Mutating a minibinder against a LytTR-type domain

The target is an HTH LytTR-type domain-containing protein from Bacillota.

Target sequence: MDPKKVNPASHLPASRISINLGNERVFVKIEEIYYIEKAGRQTLIHCVNEKFKTRETLQELEQRLGTGFFRSHKSYIININRVERIVSFPGSSYYEVKFEDYKGKALLSRDRVHELTGLLER

Starting minibinder: MTEKEKRKKRLQEAYDEMLSLGIMEKSPNLEVKLYKNGEPENFVIALFEMMIDEHKEKKRKENQ

Modelled complex:
Amino acid sequence: MDPKKVNPASHLPASRISINLGNERVFVKIEEIYYIEKAGRQTLIHCVNEKFKTRETLQELEQRLGTGFFRSHKSYIININRVERIVSFPGSSYYEVKFEDYKGKALLSRDRVHELTGLLER
Amino acid sequence: MTEKEKRKKRLQEAYDEMLSLGIMEKSPNLEVKLYKNGEPENFVIALFEMMIDEHKEKKRKENQ
């Protein structure tokens, strides 16, 4: 009876990501992540019921998160499946990304929008 | 109607409006690009609707 071992090669998408908290590693369900932001020298991972802080970088995490996540801004990675709305700010170089049932907001840069629309037009 | 069908309708309506307003040029492979993984993504729908709203606000200010 060994239900604790998960074979990562047996699932279509990775269901969890390992996050280094320094004194321990935690395995976070990727579906529970709203967004990830750079917070000074640390990275803050916003989840359904809690937040995690890690020294792992956005670049390192981006490489492991897969296609359900998008580097929306130099300081943010968003879960595209949890996005509710994108709001324009007057005079700003960025847009605000809102998520269903969460008060935290992420950023989306205008140059990322231009990259996306260019890809869709081609 | 199902949630999948509602999202498809929202996306198609937003895309058609963007083309009508001149915000985006027609893509010959829209369905392949936007539905390649089987469903329209909430992020793409939100993006298109925001771009429409921003375009209309820009036009309103130019007319003041």

Every structure and binding outcome here comes from computation, not experiment.

The first step makes M51→I and E54→D in the binder's third helix. M51 rests against target T117, while E54 hydrogen-bonds to target S88 and Y95 and forms a salt bridge with R110. The mutant is predicted to bind far less avidly than the starting design, which remains the running best. No reliable bound structure emerges. Aspartate may be too short to reach those polar partners, though isoleucine could share the blame.

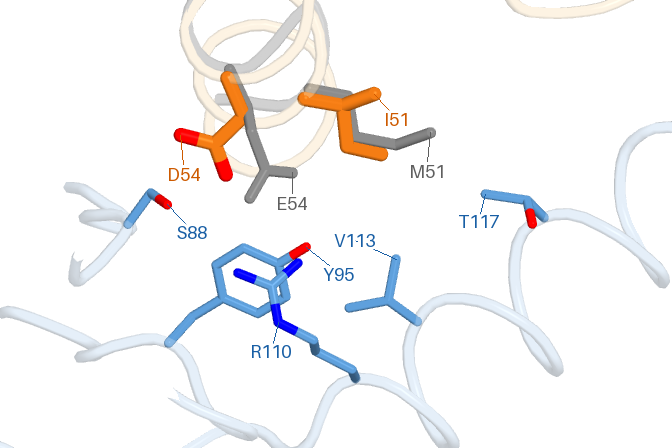
E54→D and M51→I overlaid on the earlier pose, with old side chains gray, new ones orange, and target S88, Y95, R110, V113 and T117 blue. In every panel, a dashed line is a polar contact in that particular model; the description keeps to bonds found in a majority of the models.

Next come F43→L, L47→F and M50→I, along the same helix. F43 nestles among target F70, I78, I80, V83, I86 and L116. L47 touches target I86 and V113, and M50 touches I86 and Y95. The prediction classes this trio as strongly affinity-reducing, and its placement is uncertain. All three side chains stay hydrophobic, so shape probably matters here as well as greasiness.

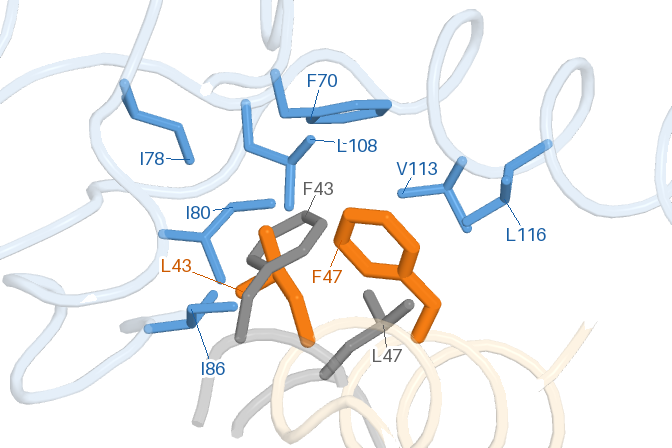
F43→L and L47→F near target F70, I78, I80, I86, V113 and L116.

A46→L is paired with L47→M. The small A46 lies against target R85 and I86, next to L47's contact with I86 and V113. Following these mutations, the complex shows sharply impaired predicted binding. Without a trustworthy structure, crowding at 46 and a poor fit at 47 are both plausible.

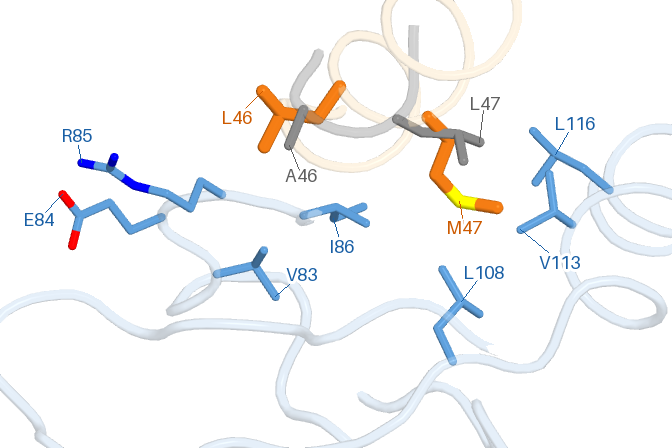
A46→L and L47→M beside target R85, I86 and V113.

M24→K alters a loop residue touching target T117 and E121, and L47→I reshapes the side chain facing target I86 and V113. Relative to the running best, the pair greatly weakens the modelled association and leaves the pose unresolved. Isoleucine branches closer to the backbone than leucine and may fit badly, but the lysine's effect cannot be separated.

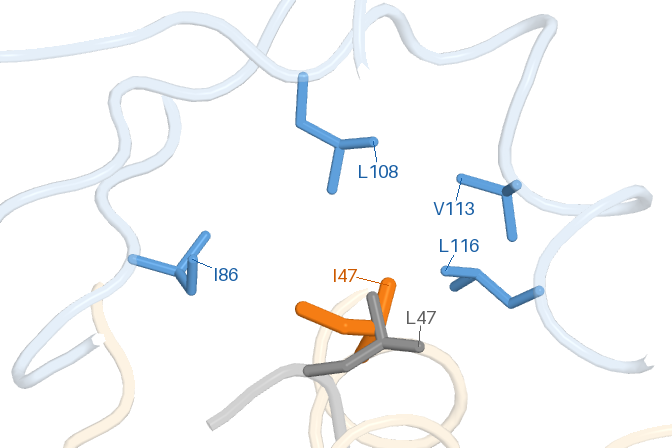
L47→I facing target I86, L108, V113 and L116.

N42→K changes a third-helix residue that only grazes target I80, N81 and V83. The binder is now predicted to bind more readily, and this becomes the running best. K42 forms a salt bridge with target E100. Lysine's length and positive charge likely put an underused position to work.

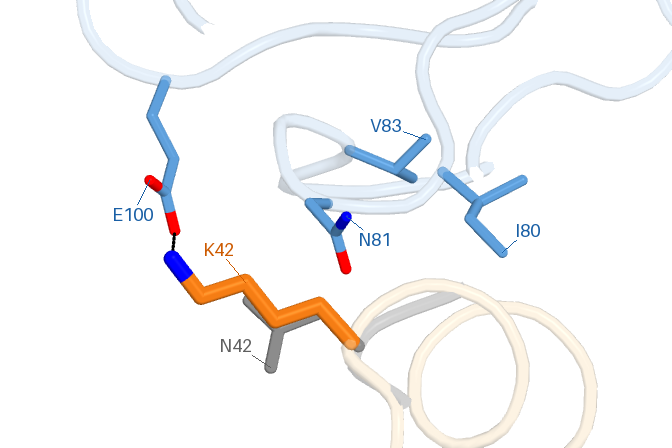
N42→K near target I80, N81, V83 and E100.

In the second helix, N29→D accompanies K33→N. N29 brushes target R122, and K33 hydrogen-bonds to the backbone of target L119. This mutant should bind far less avidly than the running best, according to the prediction. D29 settles against R122, and N33 bonds to the backbone of L120 instead. These reasonable-looking contacts do not explain the drop.

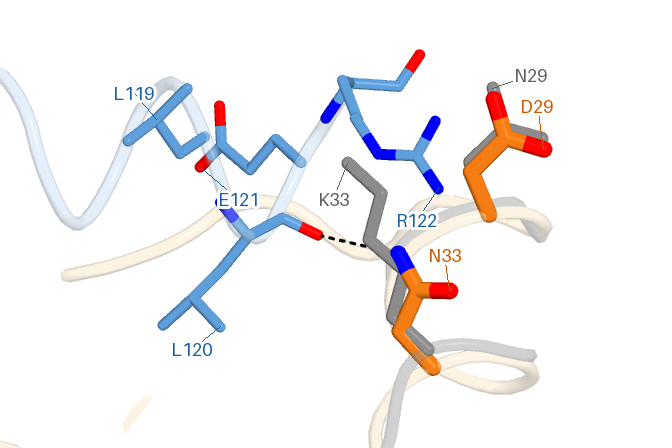
N29→D and K33→N beside target L119, L120, E121 and R122.

F43→V on its own shrinks the side chain in the target's hydrophobic pocket. Its computed classification is strongly affinity-reducing. Valine still touches target I80 and V83 but no longer reaches F70, I78, I86 or L116, suggesting that it leaves too much of the pocket empty.

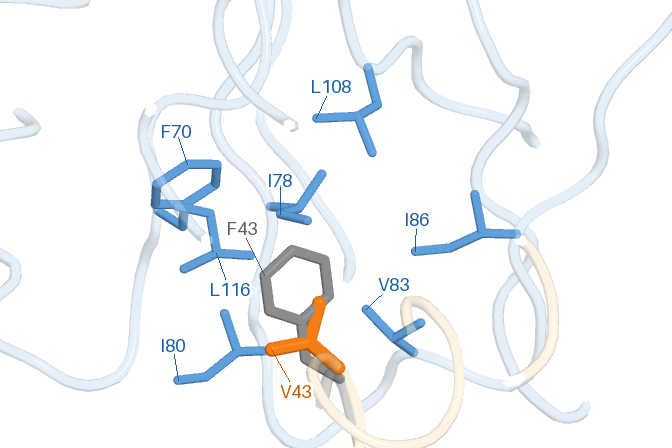
F43→V among target F70, I78, I80, V83, I86 and L116.

K33→N returns, this time with V44→A. K33 has its bond to the backbone of target L119, while V44, in the third helix, has no consistent partner. Following the pair, predicted binding is severely impaired. The binder cannot be placed with confidence, so the cause is unclear.

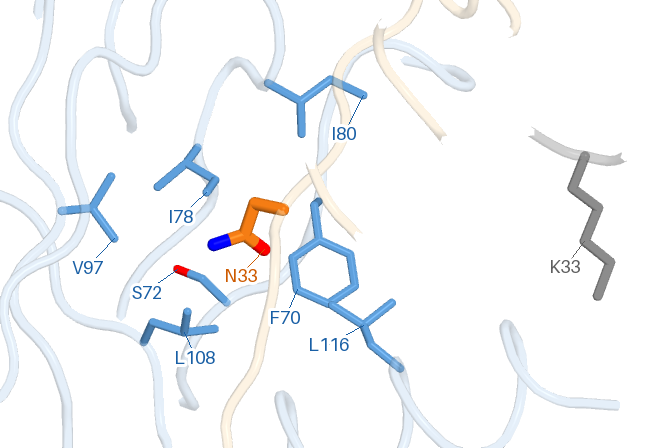
K33→N overlaid on the earlier pose, with target residues including F70, I78, I80 and L116.

L47→E and E54→Y replace the leucine against target I86 and V113 and the glutamate engaging target S88, Y95 and R110. Relative to the running best, they weaken the predicted association greatly, with no dependable pose. Burying a charge among hydrophobic residues is usually costly, and tyrosine cannot form the salt bridge. Either could be responsible.

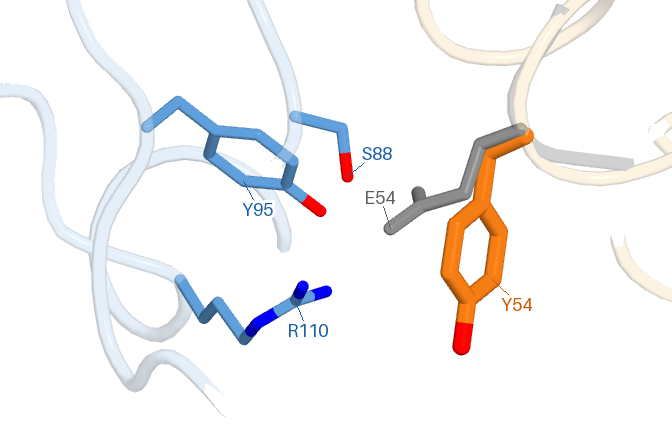
E54→Y overlaid on the earlier pose beside target S88, Y95 and R110.

K42→Y and F43→Y change the partner of target E100 and the pocket phenylalanine. The binder is now expected to bind less readily. Its pose shifts, Y42 makes only glancing contacts, and Y43 trades target F70, I78 and I86 for L120. The lost salt bridge and a hydroxyl in a greasy pocket may both contribute.

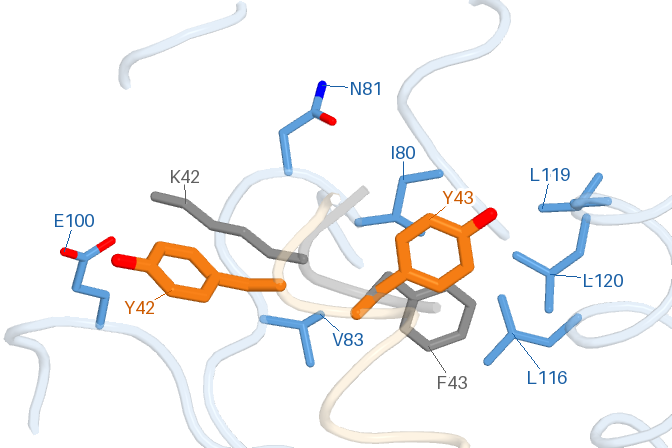
K42→Y and F43→Y near target I80, V83, E100, L116 and L120.

E41→R changes a loop residue that skims target I80, and V44→A again trims a side chain without a steady partner. The mutant is predicted to bind more avidly and becomes the running best. Both new residues touch target L120. Elsewhere, binder R10 gains a salt bridge and a backbone hydrogen bond with target E84, while M24 loses its contacts. The smaller alanine and long arginine may together allow a closer seating around L120.

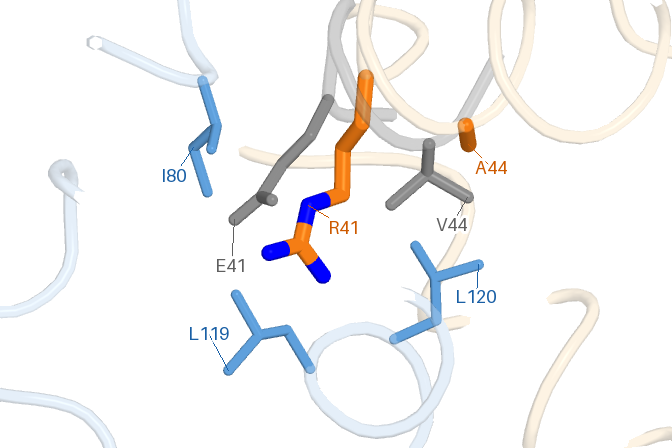
E41→R and V44→A beside target I80, L119 and L120.

The next step combines K33→N, K42→R and D53→I. K33 now touches target L120 and bonds to the backbone of E121, K42 pairs with target E100, and D53, in the third helix, has no lasting contact. The prediction classes the set as affinity-enhancing, and all three are carried forward. R42 bridges to both target E84 and E100, leans on R82 and hydrogen-bonds to the backbone of N81. N33 bonds to the backbones of target L120 and R122, while I53 remains unengaged.

Arginine's broad charged head is an appealing explanation, although no mutation is isolated. K33→N appeared in two unfavorable combinations earlier, so its value may depend on its company.

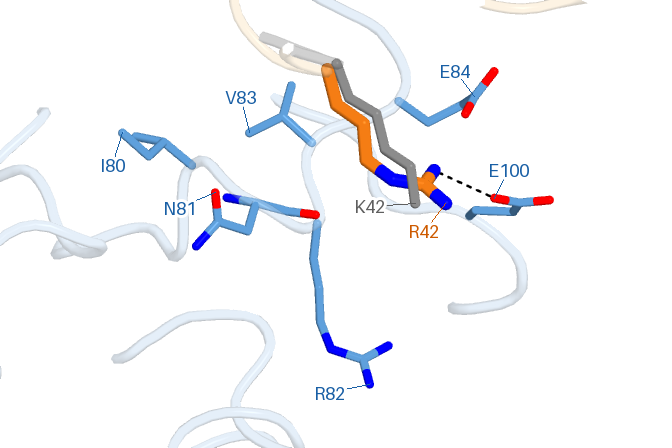
K42→R among target N81, R82, E84 and E100.

L47→F is now tried alone, where leucine touches target I86, L116 and T117. Following it, the complex shows badly impaired modelled binding. The ring keeps I86 and T117 but exchanges L116 for V113, and binder N33 loses its bond to target R122. As with the other replacements at 47, the space may simply suit leucine's shape better.

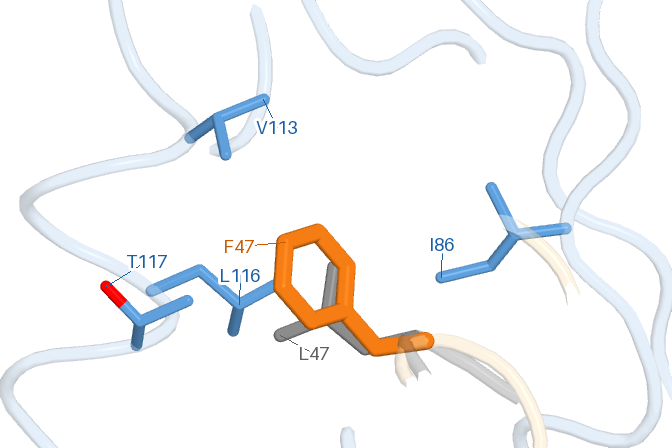
L47→F against target I86, V113, L116 and T117.

F48→M and M51→Y alter third-helix residues that respectively rest on target L120 and lightly brush target V113 and T117. Relative to the running best, they leave the predicted association about the same and are not kept. M48 loses steady contact with L120, while Y51 hydrogen-bonds to T117. A loss and a gain may be cancelling.

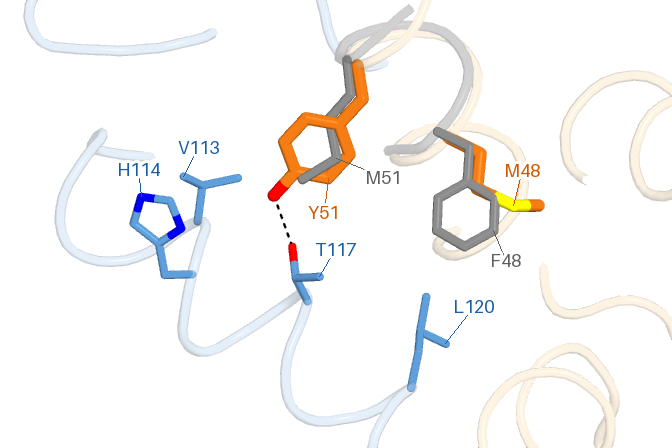
F48→M and M51→Y near target V113, H114, T117 and L120.

N33→K, R41→E and R42→N restore three starting residues. N33 bonds to the target backbone at L120 and R122, R41 is only loosely near target I80, L119 and L120, and R42 pairs with target E84 and E100. The binder is now predicted to bind much less readily. K33 keeps the backbone bonds and E41 stays peripheral, but N42 has no salt bridges, and binder R10 loses its own with E84. Lost charge pairing is the likeliest explanation.

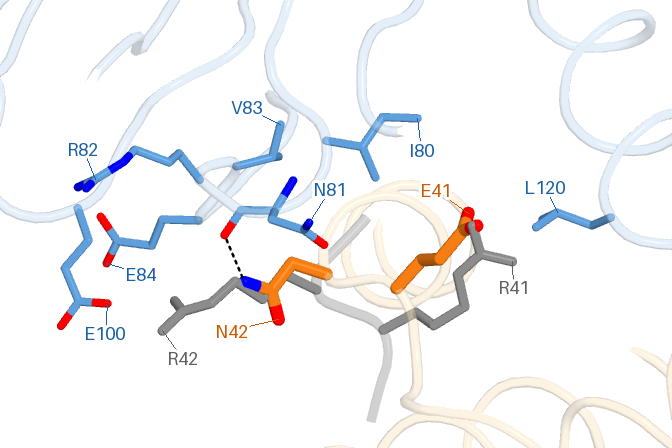
R42→N and R41→E near target N81, R82, E84, E100 and L120.

F43→I comes with F48→W. F43 currently touches target I80, L116, L119 and L120, and F48 lies against L120. This mutant should bind more avidly in the model, and it becomes the running best. I43 contacts target I80, V83 and L116, while W48 stays on L120. Binder R7 gains a salt bridge with target E100, though N33 gives up its bonds to L120 and R122. Unlike valine earlier, isoleucine reaches L116, and tryptophan offers a broader face. Either may help, and the surrounding sequence has also changed since valine was tried.

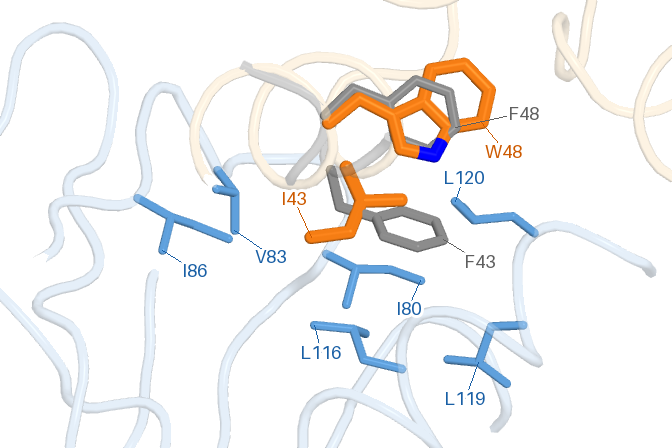
F43→I and F48→W beside target I80, V83, L116 and L120.

L30→S replaces a second-helix leucine that touches target L120. Its predicted classification is affinity-reducing. Serine finds no stable partner, and binder S27 and N29 lose hold of target E121. A small polar residue probably leaves L120 less well covered.

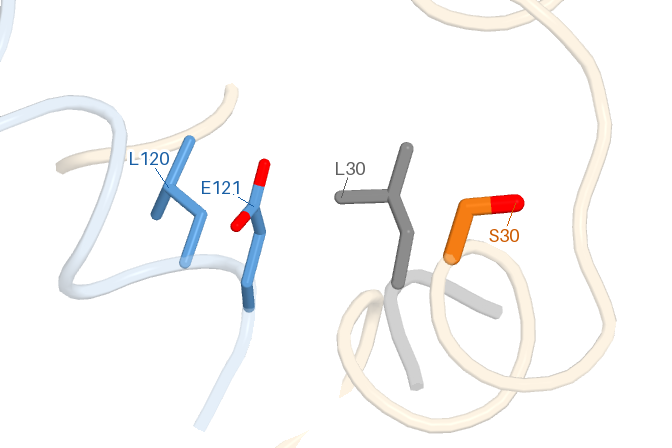
L30→S near target L120 and E121.

N33→Y replaces a residue that bonds to the backbone of target E121 and touches R122. Following this mutation, computed binding is heavily impaired. Tyrosine lies against L120 and E121 without the hydrogen bond, and binder R7, S27 and N29 all lose contacts. The bulky ring may disturb how the binder sits on the end of the target's helix.

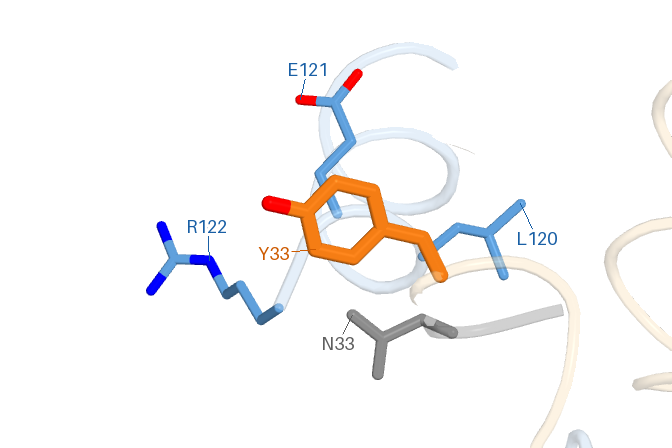
N33→Y beside target L120, E121 and R122.

The overall best design carries K33→N, E41→R, N42→R, F43→I, V44→A, F48→W and D53→I. It is predicted to bind far better than the start, with a confidently modelled interface.

Final minibinder: MTEKEKRKKRLQEAYDEMLSLGIMEKSPNLEVNLYKNGEPRRIAIALWEMMIIEHKEKKRKENQ

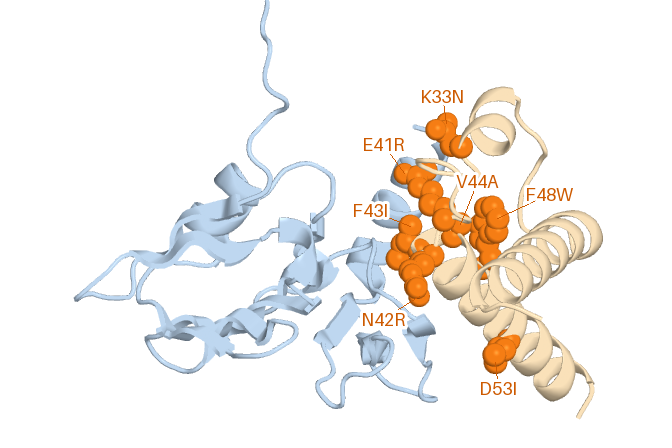
The final complex, with the target pale blue, the binder pale orange and side chains that differ from the start as orange spheres.

For this target, the predictions favor a hydrophobic third helix with closely fitted side chains. Binder position 43 suits phenylalanine or, alongside W48, isoleucine, reaching target I80, V83 and L116. Position 47 favors leucine against target I86, with A46 and M50 nearby. Target L120 is best covered by binder L30, R41, a small A44 and an aromatic residue at 48.

Around that core, the predictions favor a long positive side chain at binder 42 for target E100 and, with arginine, E84, supported by binder R7 and R10. They also favor a backbone hydrogen-bond donor at 33, and glutamate at 54 for target S88, Y95 and R110, although 54 was never changed alone. The choices they disfavor are valine at 43, phenylalanine at 47, serine at 30, tyrosine at 33 and, from combined mutations, charge at 47 or a neutral residue at 42.